Fitting a minibinder to a CdiI immunity protein

An exposed patch of aromatic side chains surrounded by charges poses a double problem: a partner must cover the rings without leaving polar groups stranded. Such a site lay on a CdiI immunity protein domain-containing protein from Pseudomonadota, paired here with a 67-residue minibinder. All structures and outcomes were computational predictions, untested by experiment.

Target sequence: MQKHTLDKQVNAYLELNQFYSILDPSNFVNGIFSSALAEWDGDYEMQLHTVKKQFNAALEFFQYENSCIPKEVLDGIRTRAFAEWPDDYDMQLHTLNKQVAAWLSLNS

Starting binder: QSFLLEQIRRIIENFPGLLDPESVFSLIRWLVFLFRQDDDDDDDDDEDLYEDALQAVEEYREEVLSQ

Modelled complex:
């Protein structure tokens, strides 16, 4: 049933446009949307999924706090993860989690 | 309310030197949108909370940018 799949793609396209319209244009927004559109050309469901995933990863990456790590150390980890994965917030978050876990293991 | 504002504060504290202020606003708008979307109850009150959060962000932005 091709109609069912078409309805999902149309709904994803509309939702994707709605998200873009409520966000202010910026390098952050345009970078995430451009990467998602390029990665999933013609697949609006996957574009929408990727956009949400990247925005959610960025939220977690920048709001992350951990009182068990000196702030200076955490800030350094964040700066290096950001520089290592430009415009890929999912990988920035992954790197942050790995470096935090490694630091805690070595300093326990 | 206080949970949302605390998350916004953490984002603003961890952005300096990494992203421009407009990108910070975009991320904060996404956070506010997620809290609004995930509220299954009391949808008629969500607009007021959204507006309050945006006002707090604007005040914080002016405070940061005036430095």
């Amino acid at each position: 049933m091709q109609k069912h799949t078409l309805d999902k793609q149309v709904n994803a396209y509309l939702e994707l446009n709605q998200f873009y319209s409520i966000l202010d244009p910026s390098n952050f927004v345009n970078g995430i949307f451009s990467s998602a559109l390029a990665e999933w050309d013609g697949d609006y469901e996957m574009q929408l999924h990727t956009v949400k995933k990247q925005f959610n990863a960025a939220l977690e990456f920048f709001q992350y706090e951990n009182s068990c790590i000196p702030k200076e150390v955490l800030d350094g980890i964040r700066t290096r993860a950001f520089a290592e994965w430009p415009d890929d917030y999912d990988m920035q978050l992954h790197t942050l989690n790995k470096q935090v876990a490694a630091w805690l293991s070595l300093n326990s | 309310q206080s949970f949302l504002l605390e998350q916004i504060r953490r984002i603003i504290e961890n952005f300096p030197g990494l992203l421009d202020p407009e990108s910070v606003f975009s991320l904060i708008r996404w956070l506010v949108f997620l809290f609004r979307q995930d509220d299954d109850d009391d949808d008629d009150d969500d607009e007021d909370l959204y507006e309050d959060a945006l006002q707090a962000v604007e005040e914080y932005r002016e405070e940061v940018l005036s430095q």

The binder's first helix lay along target F62, Q63 and E65, the following loop reached target F82, and the second helix crossed target F19, F28, F55 and L59. Each step made several swaps in the best design so far.

The opening step swapped L to I at position 18, L to F at 19 and E to R at 22, raising predicted affinity. In the loop, I18 kept only target F82, giving up F62, R78 and T79. The binder's new F19 also left F62, but held F82 and reached N27 and F28, perhaps because a ring spans an aromatic patch better than leucine. R22 only grazed the target. All three swaps were kept.

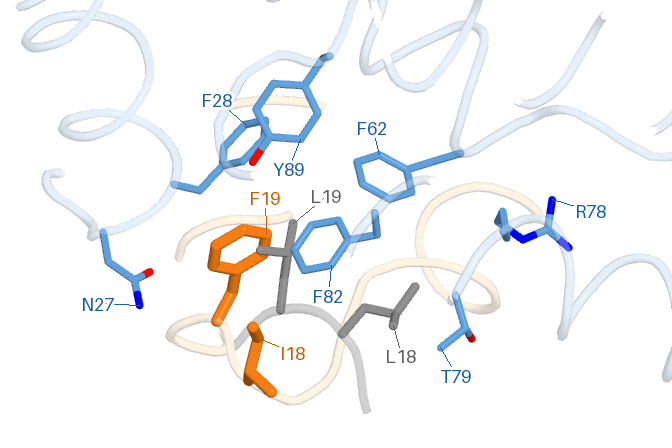
L to F at 19 and L to I at 18 near target F28, F62 and F82, with old side chains gray, new ones orange and target residues blue. Only one of the repeated predictions is pictured each time, with dashes for its possible hydrogen bonds; some don't hold up in repeat predictions, and the text doesn't count them.

With N to R at position 14, P to L at 16 and F to Y at 19, the variant was predicted to bind far more weakly than the best design so far. No reliable pose emerged. Binder N14 had hydrogen-bonded to target R78 and the F62 backbone, so arginine there may have met repulsion, though both loop swaps also altered residues touching F82.

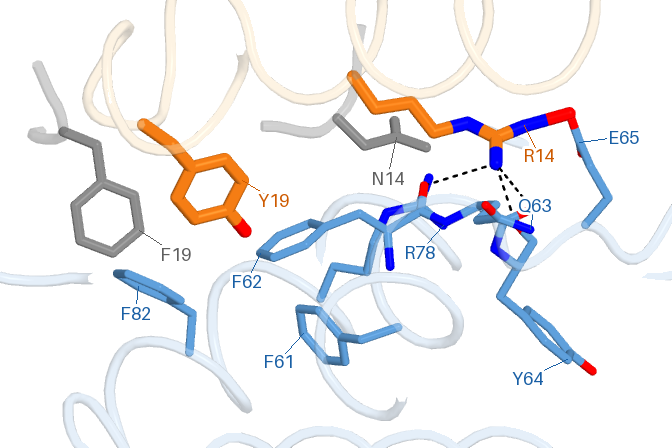
N to R at 14 and F to Y at 19, with target F62, R78 and F82.

For P to R at position 16, W to Y at 30 and Q to E at 37, predicted affinity was compromised. Binder P16 had rested on target F62 and F82, W30 had lain against F55 and L59, and Q37 had no lasting contact. The variant's placement was too uncertain to assign blame.

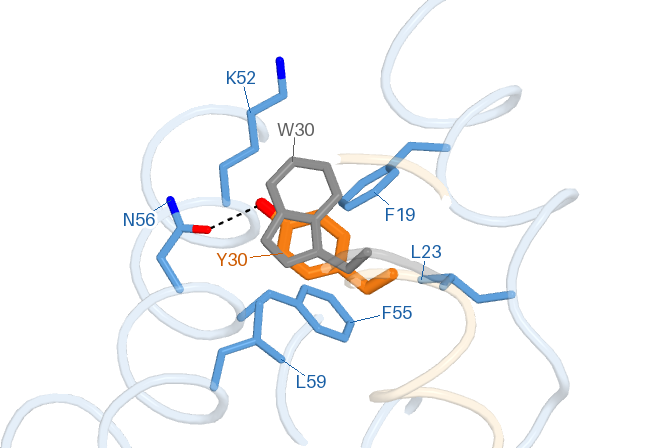
W to Y at 30, with target K52, F55, N56 and L59.

Swapping F to A at position 15, F to V at 25 and S to A at 26 raised predicted affinity. Binder A15 lost most of the ring's packing on target F28 and F62, V25 remained peripheral, and A26 traded a hydrogen bond to the D24 backbone for contact with F28. Binder I18 regained F62 and R78, suggesting that smaller side chains let the surfaces resettle. These swaps were carried forward.

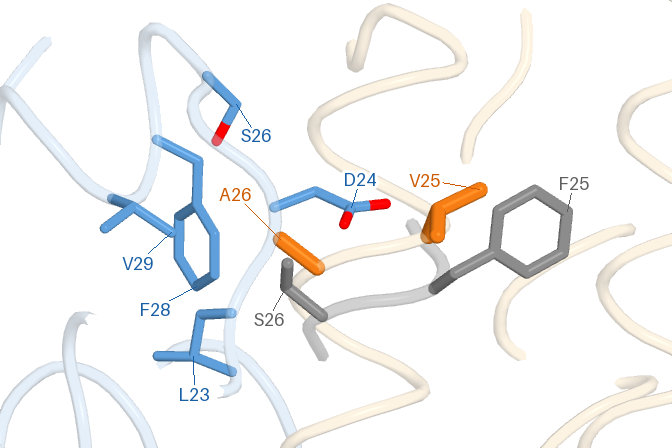
S to A at 26 and F to V at 25, with target D24 and F28.

The variant with S to T at position 23, W to F at 30 and R to K at 61 was a weaker predicted binder. T23 and F30 still packed against the target, but their hydrogen bonds to the F28 backbone and N56 were gone, a plausible cost. Binder K61 preserved a salt bridge to D24.

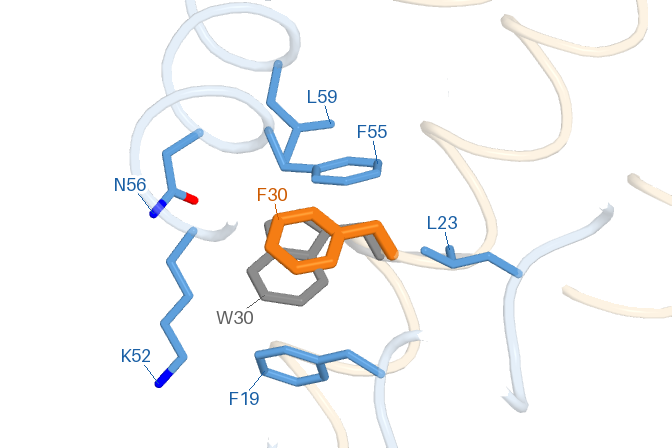
W to F at 30, with target F19, F55, N56 and L59.

After R to Q at position 22, L to M at 27 and F to I at 33, predicted affinity was essentially unaltered. Methionine, flexible and nonpolar, met the same target residues as leucine: F28, A58, L59 and F62. Binder I33 held target I22 but lost target F19, and Q22 stayed marginal. The swaps were not retained.

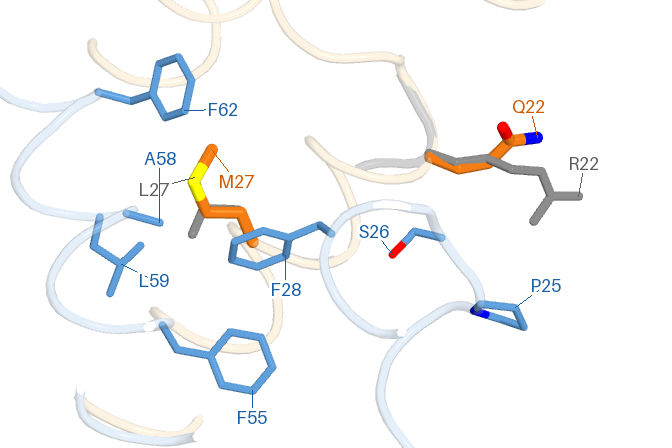
L to M at 27 and R to Q at 22, with target S26, F28, L59 and F62.

Changing L to D at position 27 and R to A at 61 sharply lowered predicted affinity, leaving no dependable pose. Burying a carboxylate in leucine's nonpolar pocket would be costly, although binder R61's salt bridge to target D24 was removed too.

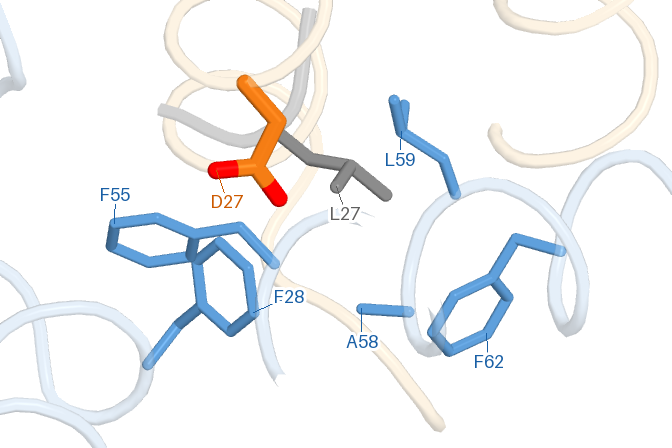
L to D at 27, overlaid on the earlier design's pose, with target F28, A58, L59 and F62.

The variant with R to D at position 22 and W to Y at 30 was a stronger predicted binder, and became the best design so far. D22 only skimmed target P25 and S26. Y30 lost K52 but covered target F19, F55 and L59 and, unlike phenylalanine, kept the hydrogen bond to N56. Tyrosine's earlier setback may therefore have come from its companion swaps or the different background.

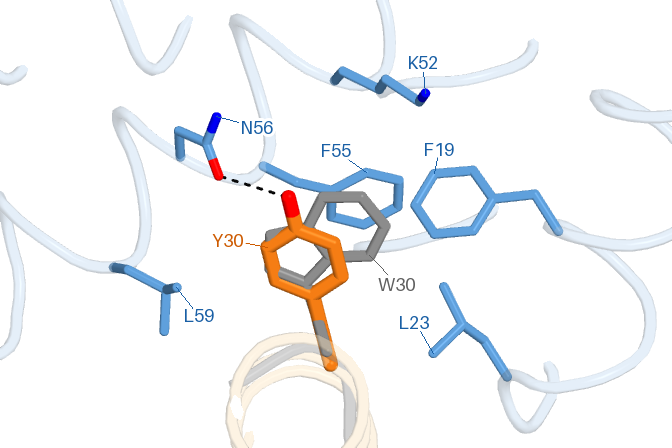
W to Y at 30, with target F19, F55, N56 and L59.

For E to R at position 13 and D to I at 20, predicted affinity was compromised. Binder R13 replaced repulsion from target E65 with a salt bridge, but gave up one to K71, while binder R9 lost its own to E65. I20 found no steady partner, and binder S23 lost its hydrogen bond to F28. The new charge pair apparently came at its neighbours' expense.

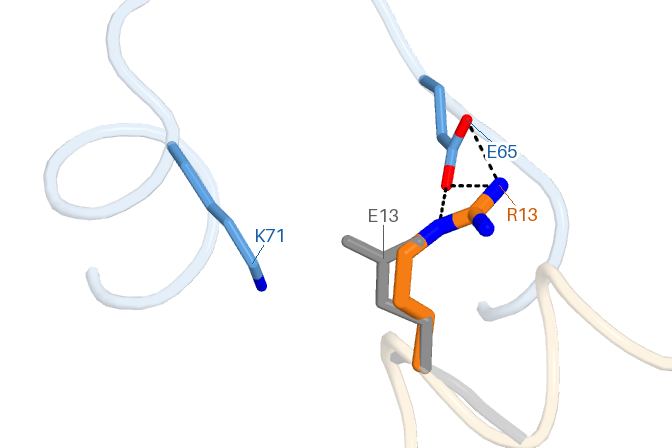
E to R at 13, with target E65 and K71.

Swapping Q to E at position 1, F to Y at 33 and E to L at 58 lowered predicted affinity. Binder Y33 still touched target F19 and I22, position 1 stayed clear of the target, and L58 removed a like charge near D24. These contacts did not explain the decline.

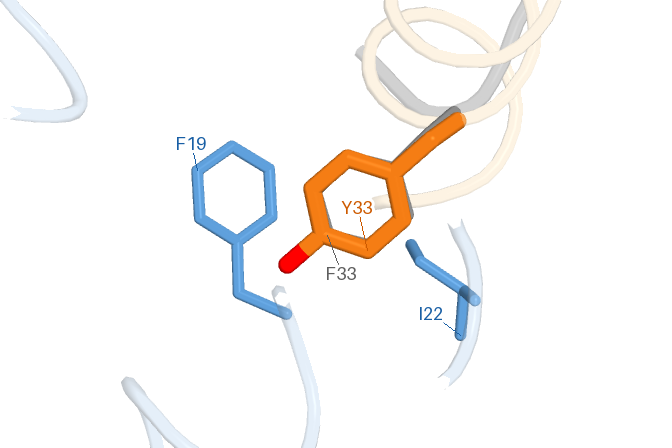
F to Y at 33, with target F19 and I22.

With D to N at position 22 and L to Y at both 27 and 31, the variant was a far weaker predicted binder, without a trustworthy pose. Position 22 had been peripheral, but both leucines had rested on target L59, where bulky, hydroxyl-bearing rings may not have fitted.

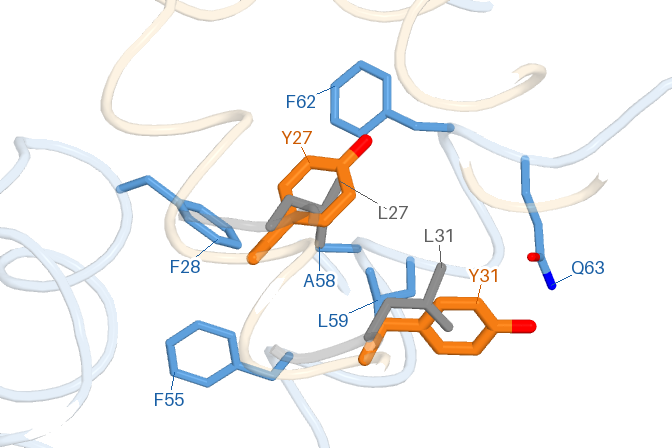
L to Y at 27 and 31, with target F28, L59 and F62.

For E to M at position 13, V to I at 25 and L to N at 27, predicted affinity was severely compromised and the pose uncertain. Binder E13's bridge to target K71 was removed, and V25 had hardly mattered to the contacts. The likelier cause was N27, close to leucine in size but polar in a nonpolar pocket.

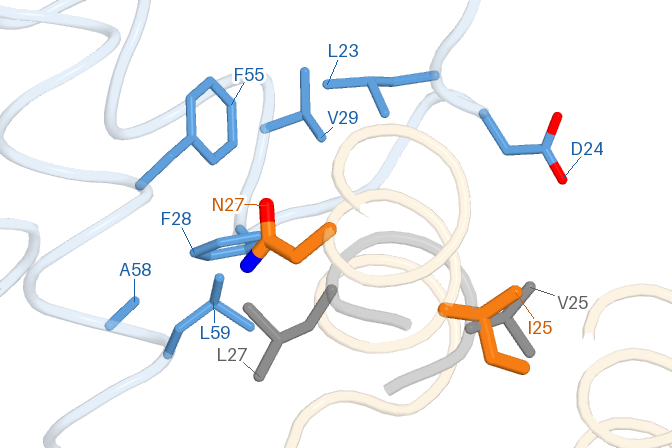
L to N at 27 and V to I at 25, overlaid on the earlier design's pose, with target D24, F28 and L59.

Swapping E to K at position 13, R to K at 29 and E to L at 47 left predicted affinity about the same. Binder K13 paired with target E65 instead of K71, as R9 again lost E65. Binder K29 exchanged a hydrogen bond to the I22 backbone for a bridge to D24, and L47 touched nothing. The trades seemed to cancel, and none was kept.

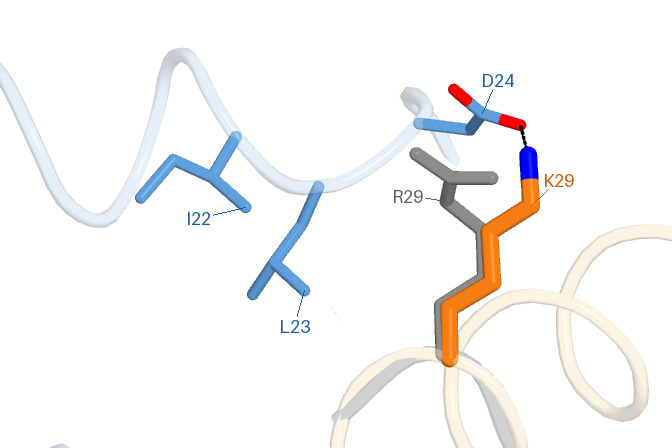
R to K at 29, with target I22, L23 and D24.

The variant with Q to P at position 7, D to Q at 20 and E to D at 58 was a weaker predicted binder. Binder positions 7 and 10 both lost hydrogen bonds to target Q63, perhaps because proline lacks a donor and distorts helices. Q20 and D58 made no lasting contact.

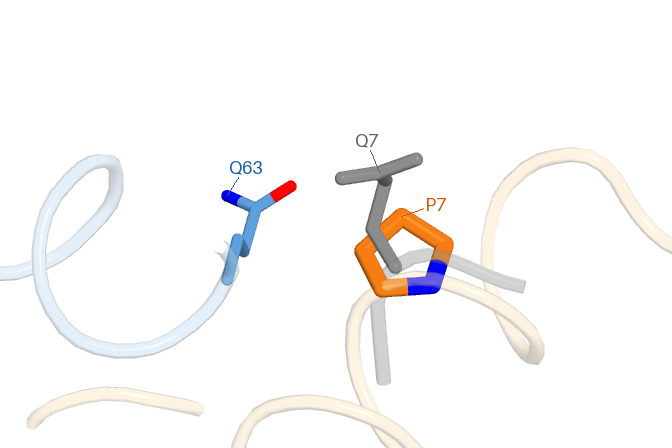
Q to P at 7, with target Q63.

For L to S at position 5, D to P at 42 and V to A at 57, predicted affinity was improved, and the swaps were kept. None of these positions steadily touched the target before or after, and binder A15 merely slipped off F62, so the contacts offered no explanation.

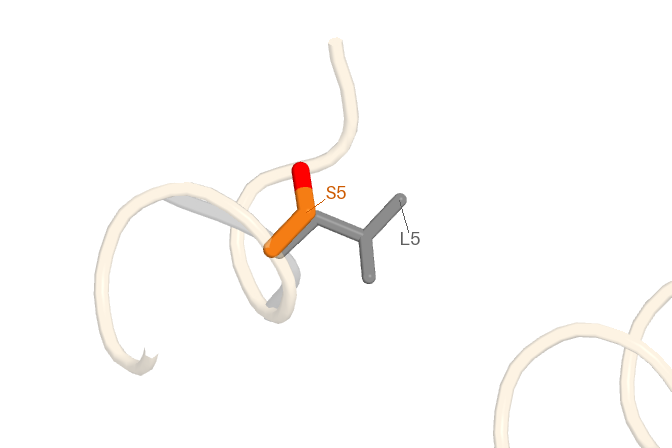
L to S at 5, with no target residue near enough to draw.

Changing R to S at position 10 and D to T at 20 greatly lowered predicted affinity. Binder S10 hydrogen-bonded to target E65 and the Q63 backbone, apparently a poor substitute for arginine's salt bridge and long packing surface. T20 lost a faint touch on target N27, and binder F19 left F28. Every swap of D20 had accompanied a decline, so it may have shared the blame.

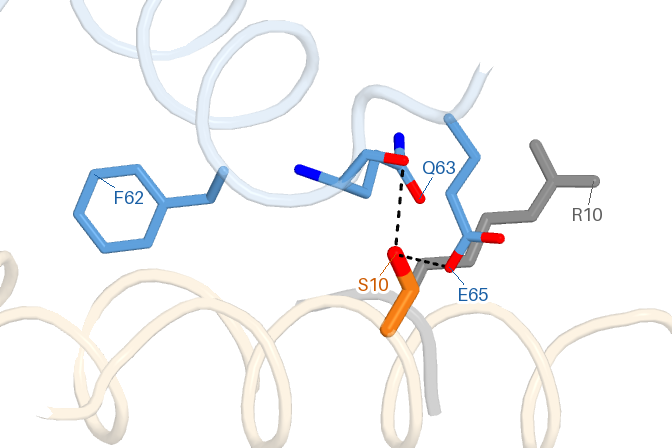
R to S at 10, with target F62, Q63 and E65.

With A to Y at position 15, F to I at 19 and S to Y at 23, the variant was a far weaker predicted binder. I19 abandoned target F28, F62, F82 and Y89. Binder Y15 reached F62, and Y23 covered much of the vacated patch but lost serine's hydrogen bond to F28, while binder N14 let go of R78. Rings placed elsewhere seemingly could not replace the one in the loop.

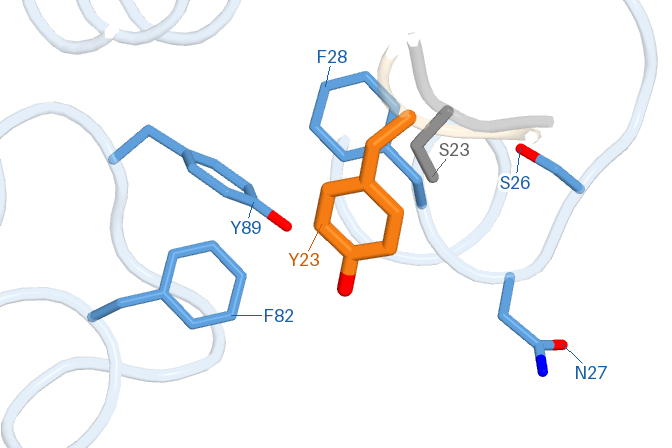
S to Y at 23, with target F28, F82 and Y89.

The best design overall came from the swaps at positions 5, 42 and 57, added to the inherited I18, F19, A15, V25, A26, D22 and Y30. It had a confidently modelled interface and was predicted to bind far better than the start.

Final binder: QSFLSEQIRRIIENAPGIFDPDSVVALIRYLVFLFRQDDDDPDDDDEDLYEDALQAAEEYREEVLSQ

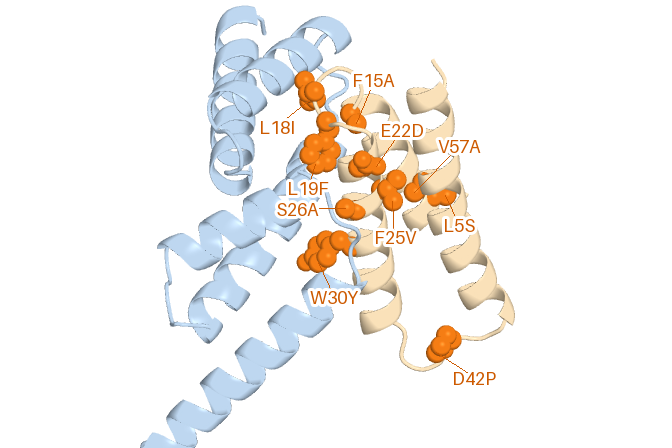
The final complex, with the target pale blue, the binder pale orange and side chains changed from the start as orange spheres.

Although no swap was tested alone, the predictions favored a nonpolar centre held by particular polar contacts. That centre was binder I18 and F19 over the target's F62 and F82, leucine or methionine at 27 between F28 and L59, and L31 on L59. At 30 they favored a ring able to hydrogen-bond to target N56, and at 33 a nonpolar side chain on target I22. Around these, binder S23 and N14 bonded to the target backbone, Q7 to Q63, and positive residues at 10 and 29 paired with E65 and D24. The predictions argued against polar or bulky residues at 27, losing phenylalanine at 19, enlarging 23, shortening 10 or placing proline at 7, and gave no reward for reversing the charge at 13.